# Varying an antibody Fv against a Methanobrevibacter ASCH domain protein

A leucine in a surface loop, with basic residues on one side and acidic residues on the other, marked the site studied here. The target was an ASCH domain-containing protein from Methanobrevibacter, and the binder was an antibody Fv. Every structure and binding effect described here was predicted by computation, not measured.

Target sequence: MINLIKFNKKYYQSIIDGIKTQTLRTSNKRLLEDEIVKAIFPGTELELKIKITDIGYKQFKYLNEEDAMLEGYDSLDELKKDLLSIYPRLDNFDRLYYYRFKVVDDNA

Starting design: VH: QVQLVQSGAEVKKPGSSVKVSCKASGYDFGRNFIHWVRQAPGQGLEWIGVINPFDDYTAYNQKFKGRATITADKSTSTAYMELSSLRSEDTAVYYCARRGYHNGEDDRRPGVWGQGTLVTVSS VL: QIQLTQSPSSLSASVGDRVTITCSASSSSDDMYWYQQKPGKAPKAWIYKTSNLYSGVPSRFSGSGSGTDYTLTISSLQPEDFATYYCQQAYNAQKTFGGGTKVEIK

A model of the two together, with the target as the first chain:
Amino acid sequence: MINLIKFNKKYYQSIIDGIKTQTLRTSNKRLLEDEIVKAIFPGTELELKIKITDIGYKQFKYLNEEDAMLEGYDSLDELKKDLLSIYPRLDNFDRLYYYRFKVVDDNA
Amino acid sequence: QVQLVQSGAEVKKPGSSVKVSCKASGYDFGRNFIHWVRQAPGQGLEWIGVINPFDDYTAYNQKFKGRATITADKSTSTAYMELSSLRSEDTAVYYCARRGYHNGEDDRRPGVWGQGTLVTVSS
Amino acid sequence: QIQLTQSPSSLSASVGDRVTITCSASSSSDDMYWYQQKPGKAPKAWIYKTSNLYSGVPSRFSGSGSGTDYTLTISSLQPEDFATYYCQQAYNAQKTFGGGTKVEIK
């Protein structure tokens, strides 16, 4: 059985282009390093296979410019702004789970 | 300094169980996966399984089908591997290991192996 | 599971020799990891993500490869390099190791 992970459809192109290679989540997805998972995009028929290349946890205050680049953002301020729009009660001490990944595609 | 220190050698009879401990120091135990690997005398390395000590999520080599149980105790920074229904072919040195971290921010974090625990299963 | 075949299983070489060890995977891989093990000791992490040396690994070591075929090369063998070398795949969560290549004094 392959695990699923959901993305907003706005991220599809940046993920397929290799620009977005990290996702931050407020809940633990219970994934393993090197696990192959199916990325799905609710409201579409799009799906991708991705390999989880790294897993970790950090407080919101410890996000940095590398996290912004891996998330596909131009700056840390843009990343934090968008996270707060999704999770308006997120504060500096809240733990975020990061999952780093690469697209694994039989047609690539 | 980063260390993984394992429990001492054990001699076991067939059909019994063994539980090997692996105490970590010098790093954030809850943020790093712990792997278990064994090596039979004169043989290569065989992966047993892995645990994420943060949430106790595990995966196992299917060869060990319910015989291996990997656990972690964050309060003591210690991982455990229990192997049940022991057979003579389970005679091996058992290692715990943390894989080196290399995700761009801290790619200088070396992989660390415990010293190994010899488990001898004699009939 | 992805099987790894190391070649040769053993070799004899002299100090100063160039040594090449191969690791072939049963299916395509993104990366390969390498470990050095001396008798009676735990393995040491040696090369990660195919070509990157861990800290403290001498620069005479190198790694390369892609797809199914990977190599570890020692440009000028030194006395401390006599050991067994193992490759490990990271294609998925089910880890496997190669059978090892023992490098001995000729």

Binder residues are labelled heavy or light and numbered sequentially along each chain, not by an antibody scheme. Each variant was made from the running best, initially the starting design, and compared with it.

## 1. Light N92T

Light N92, in CDR-L3, only grazed target D34. The swap to threonine was expected to reduce affinity sharply. The variant could not be placed reliably on the target, and so faint an original contact did not explain the loss.

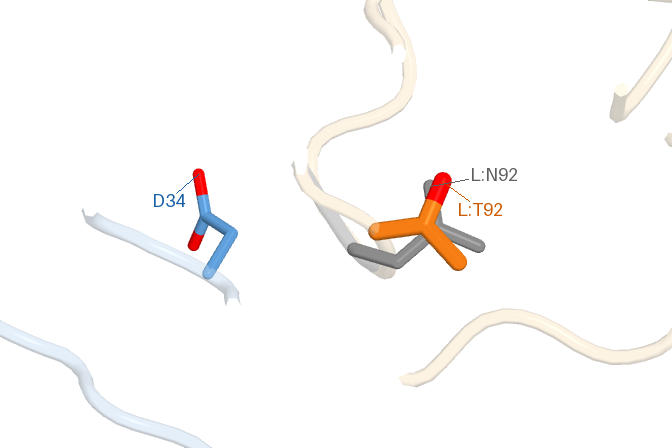
Light N92T near target D34, with the old side chain gray, the new one orange and the target's residues blue. Throughout, dashed lines are the polar contacts of just the one model drawn; only those that persist from model to model count as bonds in the text.

## 2. Heavy Y57E

Heavy Y57, in CDR-H2, lay against target loop residues R30, L31 and L32. With glutamate there, the predicted effect was strongly negative. No dependable pose emerged. Glutamate probably covered the loop poorly and may have been repelled by nearby target E35.

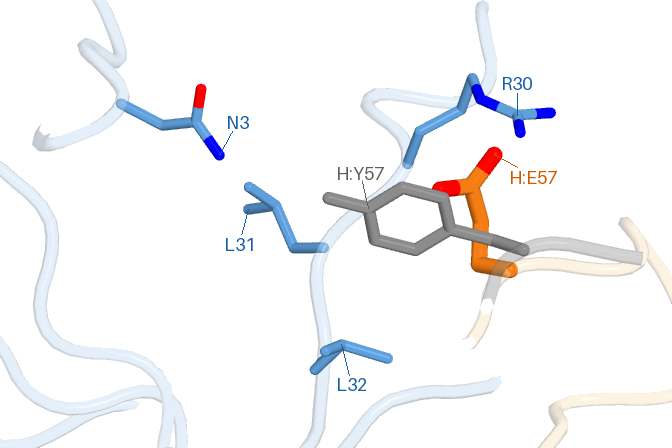
Heavy Y57E, overlaid on the earlier pose, with target R30, L31 and L32.

## 3. Heavy F54G

The ring of heavy F54, in CDR-H2, rested on target Y57, R95 and Y97. Replacing it with glycine was predicted to impair binding severely. The complex became uncertain, plausibly because glycine removed aromatic packing and loosened the binder's loop.

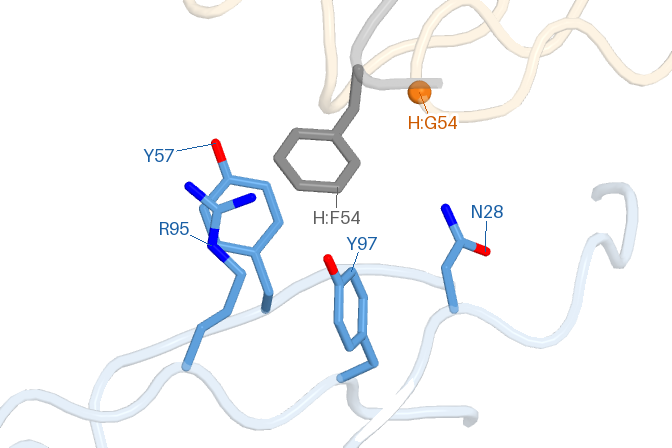
Heavy F54G with target N28, Y57, R95 and Y97.

## 4. Light A90W

Light A90, in CDR-L3, hydrogen-bonded through its backbone to target K51. Tryptophan was expected to hurt badly. The Fv found no convincing placement, suggesting too little room for a bulky ring beside that bond.

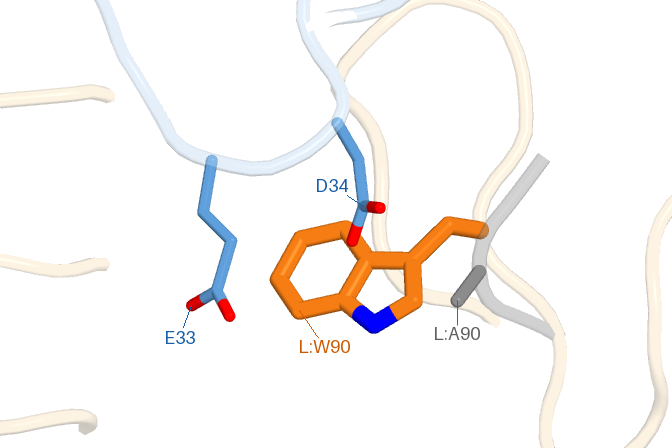
Light A90W, overlaid on the earlier pose, with target E33 and D34.

## 5. Heavy F33W, heavy F54V and light N92Y

Heavy F33, in CDR-H1, covered target L32 and I55. Heavy F54 met target Y57, R95 and Y97, while light N92 brushed target D34. Together, the swaps were expected to reduce affinity greatly. The pose was unresolved. Crowding by the larger rings or packing lost with valine could have contributed, but no swap could be singled out.

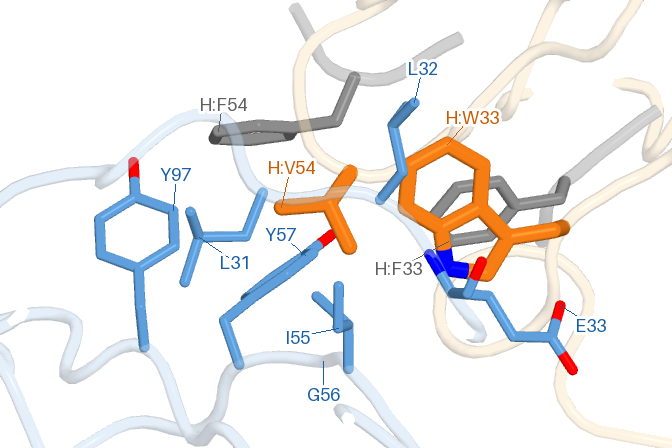
Heavy F33W and F54V with target L32, I55, Y57 and Y97.

## 6. Heavy F54G, heavy Y57R and light Y91L

Heavy F54 sat on the patch around target Y97, and heavy Y57 on target R30 to L32. Light Y91, in CDR-L3, skimmed target D34, I36 and K51. The combination's predicted effect was strongly negative, and it gave no trustworthy contacts. Heavy F54G, already damaging alone, may have been enough to account for this.

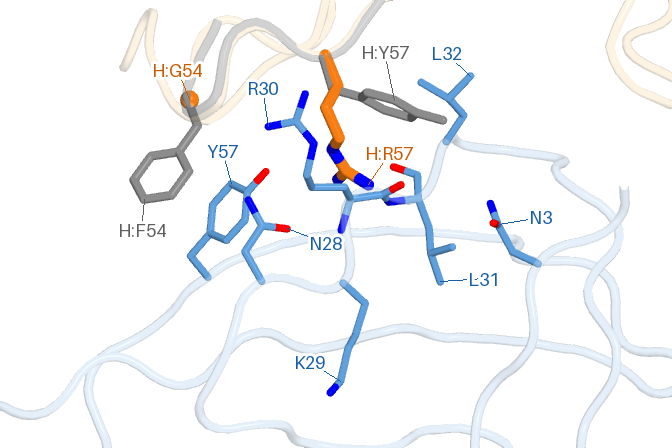
Heavy Y57R and F54G, overlaid on the earlier pose, with target N28, R30, L32 and Y57.

## 7. Heavy Y57R

Here the only swap was arginine for heavy Y57, which lay along target R30, L31 and L32. It was predicted to improve binding, and this variant became the running best.

Arginine still leaned on target R30 and L32, adding a hydrogen bond to the R30 backbone and a salt bridge to target E35. Its long stem probably stood in for the ring while its charge suited the acid. Elsewhere, heavy D55 gained packing against target R30 and light D30 against target K102, while heavy F33 left target I55.

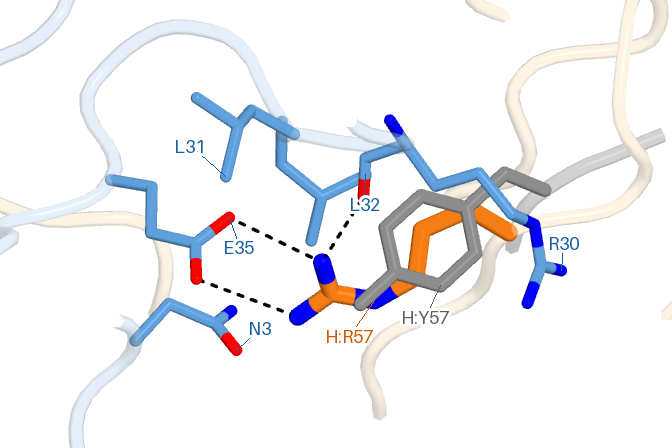
Heavy Y57R with target R30, L31, L32 and E35.

## 8. Heavy T58V, heavy Y101R and light S28K

Heavy T58, in CDR-H2, just reached target L32. Neither heavy Y101 in CDR-H3 nor light S28 in CDR-L1 had a lasting contact in the running best. The swaps were expected to leave affinity about unchanged and were not kept.

Heavy R101 formed a salt bridge with target D54 and hydrogen bonds to target Y98 and the I55 backbone. Light K28 paired with target D105, and heavy V58 remained marginal. These gains may have been offset as heavy D107 approached like-charged target D54 and packing on target L32 and K102 diminished.

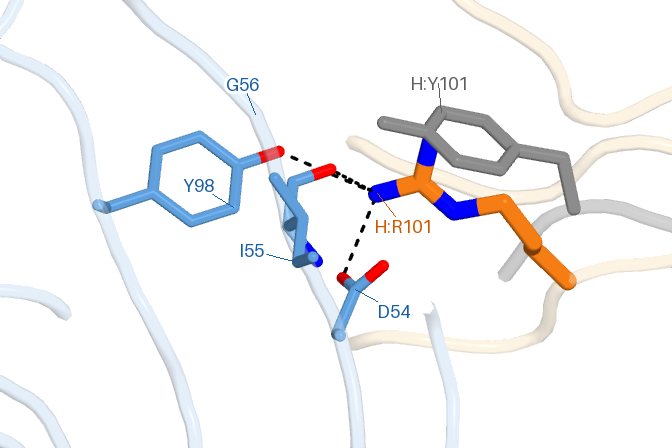
Heavy Y101R with target D54, I55 and Y98.

## 9. Heavy F33N

Heavy F33 now pressed against target L32 and E33. Asparagine was expected to hurt considerably. It kept only the E33 contact, although heavy D28, R31 and N52 gained hydrogen bonds. In this background, uncovering the leucine apparently cost more than those bonds returned.

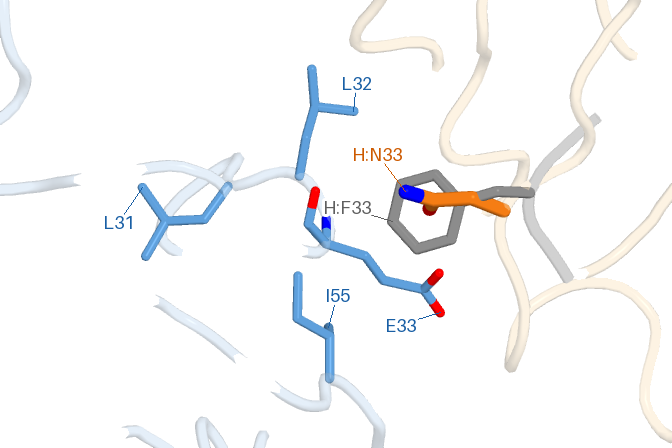
Heavy F33N with target L32, E33 and I55.

## 10. Heavy R31G

Heavy R31, in CDR-H1, lay against target Y57. Cutting it back to glycine had a large negative predicted effect. Glycine scarcely reached target I55 and Y57, though heavy D28 gained a hydrogen bond to the latter. Packing by heavy V50 and light D30 disappeared, as did the backbone bond between light A93 and target D34, suggesting a disturbance across this design's interface.

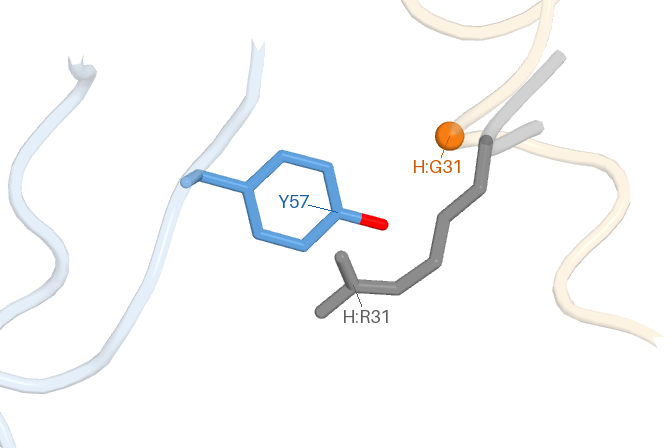
Heavy R31G beside target Y57.

## 11. Light A90T

Threonine replaced light A90, whose backbone bonded to target K51. The predicted effect was roughly neutral, and the running best stood. The bond survived, although heavy V50 lost its packing on target L32. A modestly larger side chain seemed to fit without adding anything.

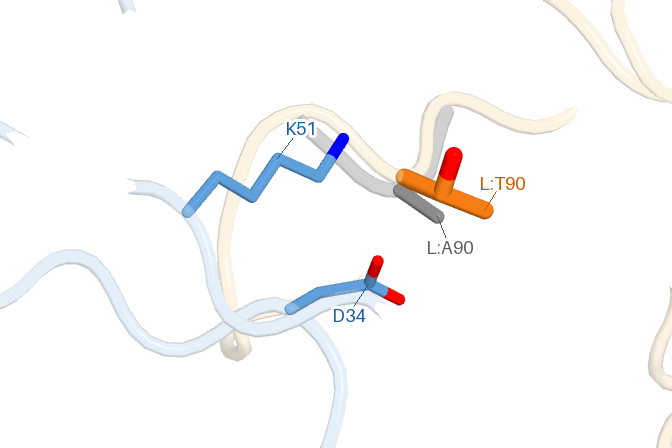
Light A90T with target D34 and K51.

## 12. Heavy D55N

Heavy D55, in CDR-H2, hydrogen-bonded to target N28 and met target R30 through packing and a backbone hydrogen bond. Asparagine was predicted to impair binding greatly. No reliable complex resulted. Since the two side chains are similar in shape, the negative charge near target R30 probably mattered.

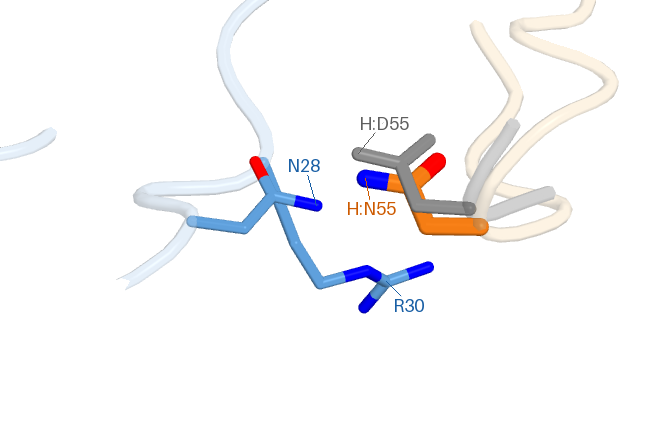
Heavy D55N, overlaid on the earlier pose, with target N28 and R30.

## 13. Heavy D55E

This swap lengthened heavy D55, beside target N28 and R30, while preserving its charge. Affinity was expected to fall steeply. Yet glutamate contacted both residues and hydrogen-bonded to target Y99 and the backbone of target R30 and L31. These contacts did not explain the loss, though accommodating a longer acid may have imposed strain.

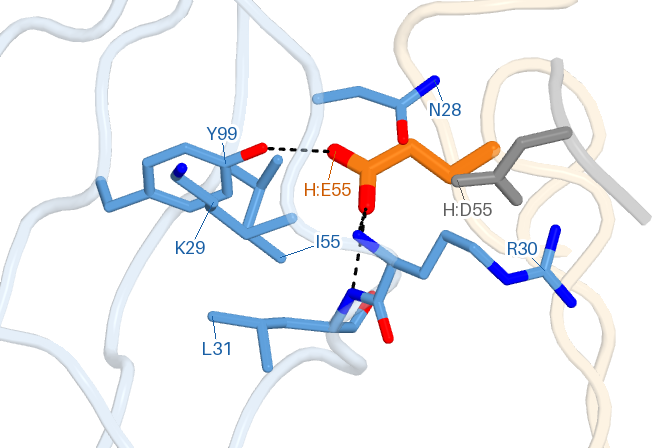
Heavy D55E with target N28, R30, L31 and Y99.

## 14. Heavy A59W

Heavy A59, in CDR-H2, made glancing contact with target L32. For tryptophan, the predicted effect was strongly negative. The Fv's position became doubtful, perhaps because the ring crowded the target loop.

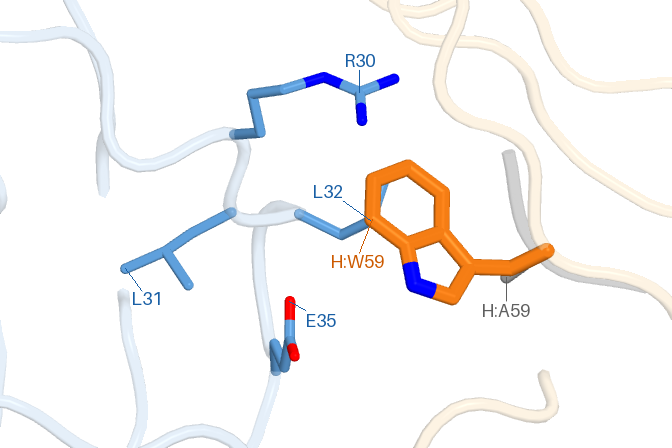
Heavy A59W, overlaid on the earlier pose, with target R30, L32 and E35.

## 15. Heavy F33L

Leucine replaced the heavy F33 ring that met target L32 and E33. The swap was expected to reduce affinity substantially. No clear binding arrangement remained, suggesting that hydrophobicity alone could not substitute for the ring's shape.

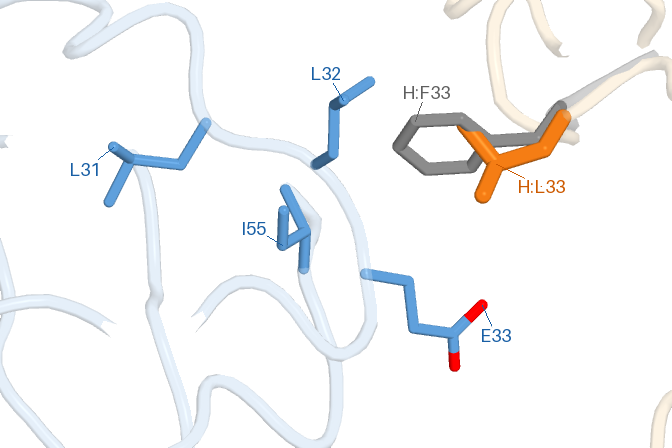
Heavy F33L, overlaid on the earlier pose, with target L32, E33 and I55.

## 16. Light A90G

This swap removed the methyl group of light A90, whose backbone engaged target K51. It was predicted to impair binding severely and left the pose undetermined. With threonine tolerated and tryptophan disfavored, the position seemed to need a small side chain, perhaps to steady the loop.

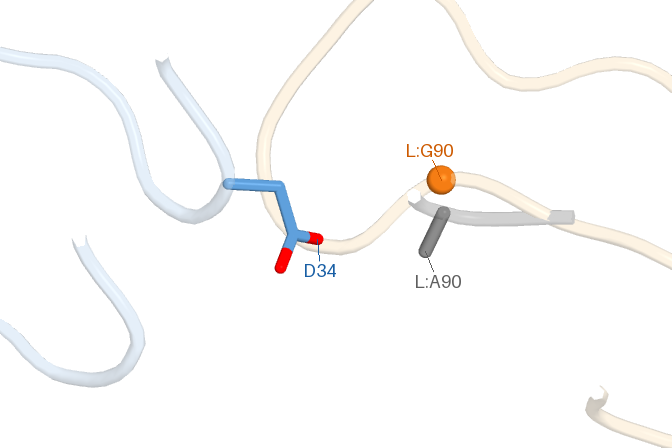
Light A90G, overlaid on the earlier pose, with target D34.

## 17. Heavy F33N, heavy R57Y and heavy Y101L

Heavy F33 touched target L32 and E33, heavy R57 engaged target R30, L32 and E35, and heavy Y101 had no persistent partner. Together, the swaps were expected to enhance affinity, and all three passed into the running best.

Heavy N33 hydrogen-bonded with target E33, using both its own backbone and the target's. The restored heavy Y57 covered target R30 to L32, while heavy L101 made no stable contact. Heavy R31, N32 and N52 gained hydrogen bonds to target Y98, E33 and the L31 backbone, respectively. Heavy F33N alone had been predicted to hurt, so its effect apparently depended on its companions, and no single swap could take the credit.

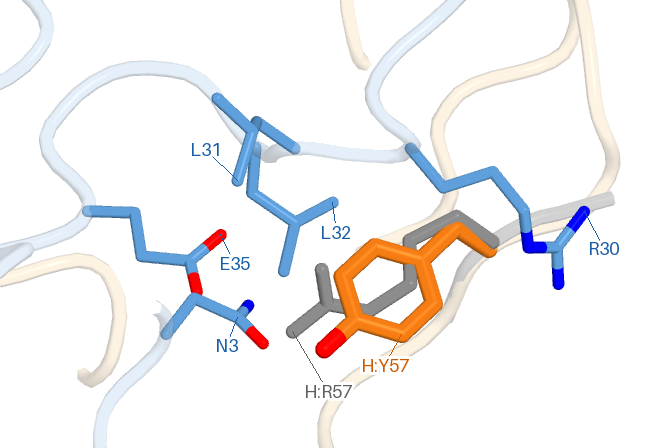
Heavy R57Y with target R30, L31, L32 and E35.

## 18. Heavy R31G

Heavy R31 now formed a salt bridge with target D54 and hydrogen bonds to target Y98 and the I55 backbone. Swapping it for glycine was expected to help, and the variant became the running best.

The pose shifted, leaving glycine in faint contact with target N28 and I55 to Y57. Heavy D28 settled against target Y57 and R95, its backbone bonding to that tyrosine. Heavy F54 left target Y57, and heavy N32 and N33 each lost a bond to target E33. Glycine may have allowed a better seating that was unavailable in variant 10.

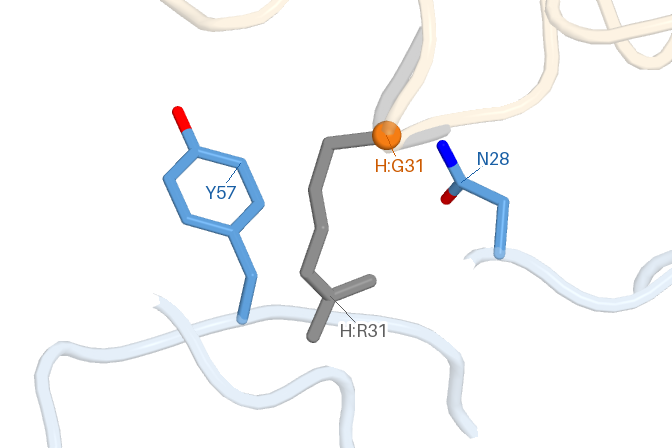
Heavy R31G, with the old binder overlaid on the new pose, beside target N28 and Y57.

## What the predictions favored

Variant 18 was the best overall, with predicted binding far better than the start's. It differed from the start by heavy R31G, F33N and Y101L.

Final design: VH: QVQLVQSGAEVKKPGSSVKVSCKASGYDFGGNNIHWVRQAPGQGLEWIGVINPFDDYTAYNQKFKGRATITADKSTSTAYMELSSLRSEDTAVYYCARRGLHNGEDDRRPGVWGQGTLVTVSS VL: QIQLTQSPSSLSASVGDRVTITCSASSSSDDMYWYQQKPGKAPKAWIYKTSNLYSGVPSRFSGSGSGTDYTLTISSLQPEDFATYYCQQAYNAQKTFGGGTKVEIK

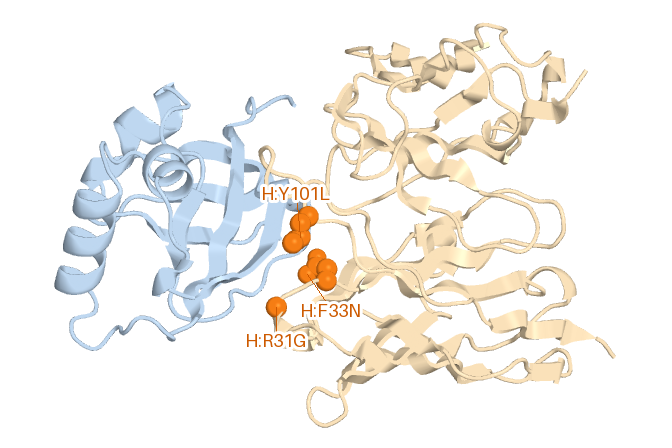
The final complex, with the target pale blue, the binder pale orange and side chains that differ from the start as orange spheres.

At the target's R30 to L32 loop, the predictions favored a large side chain at heavy 57, either tyrosine or arginine depending on background. They also favored aspartate at heavy 55, seemingly for both charge and length, and phenylalanine at heavy 54, which ended up against target N28.

Complementary charges surrounded this core in the final model. Heavy R99 and light K95 met target E33 and D34, light K49 met target D54, light D30 met target K51 and K102, and heavy D28 met target R95. CDR-L3 supplied backbone hydrogen bonds and was best served by alanine or threonine at light 90 and asparagine at light 92.

The predictions argued against glutamate at heavy 57, tryptophan at heavy 59 or light 90, glycine at heavy 54 or light 90, and leucine at heavy 33. Asparagine at heavy 33 was favored only alongside heavy Y57 and L101, and glycine at heavy 31 only once that combination was in place.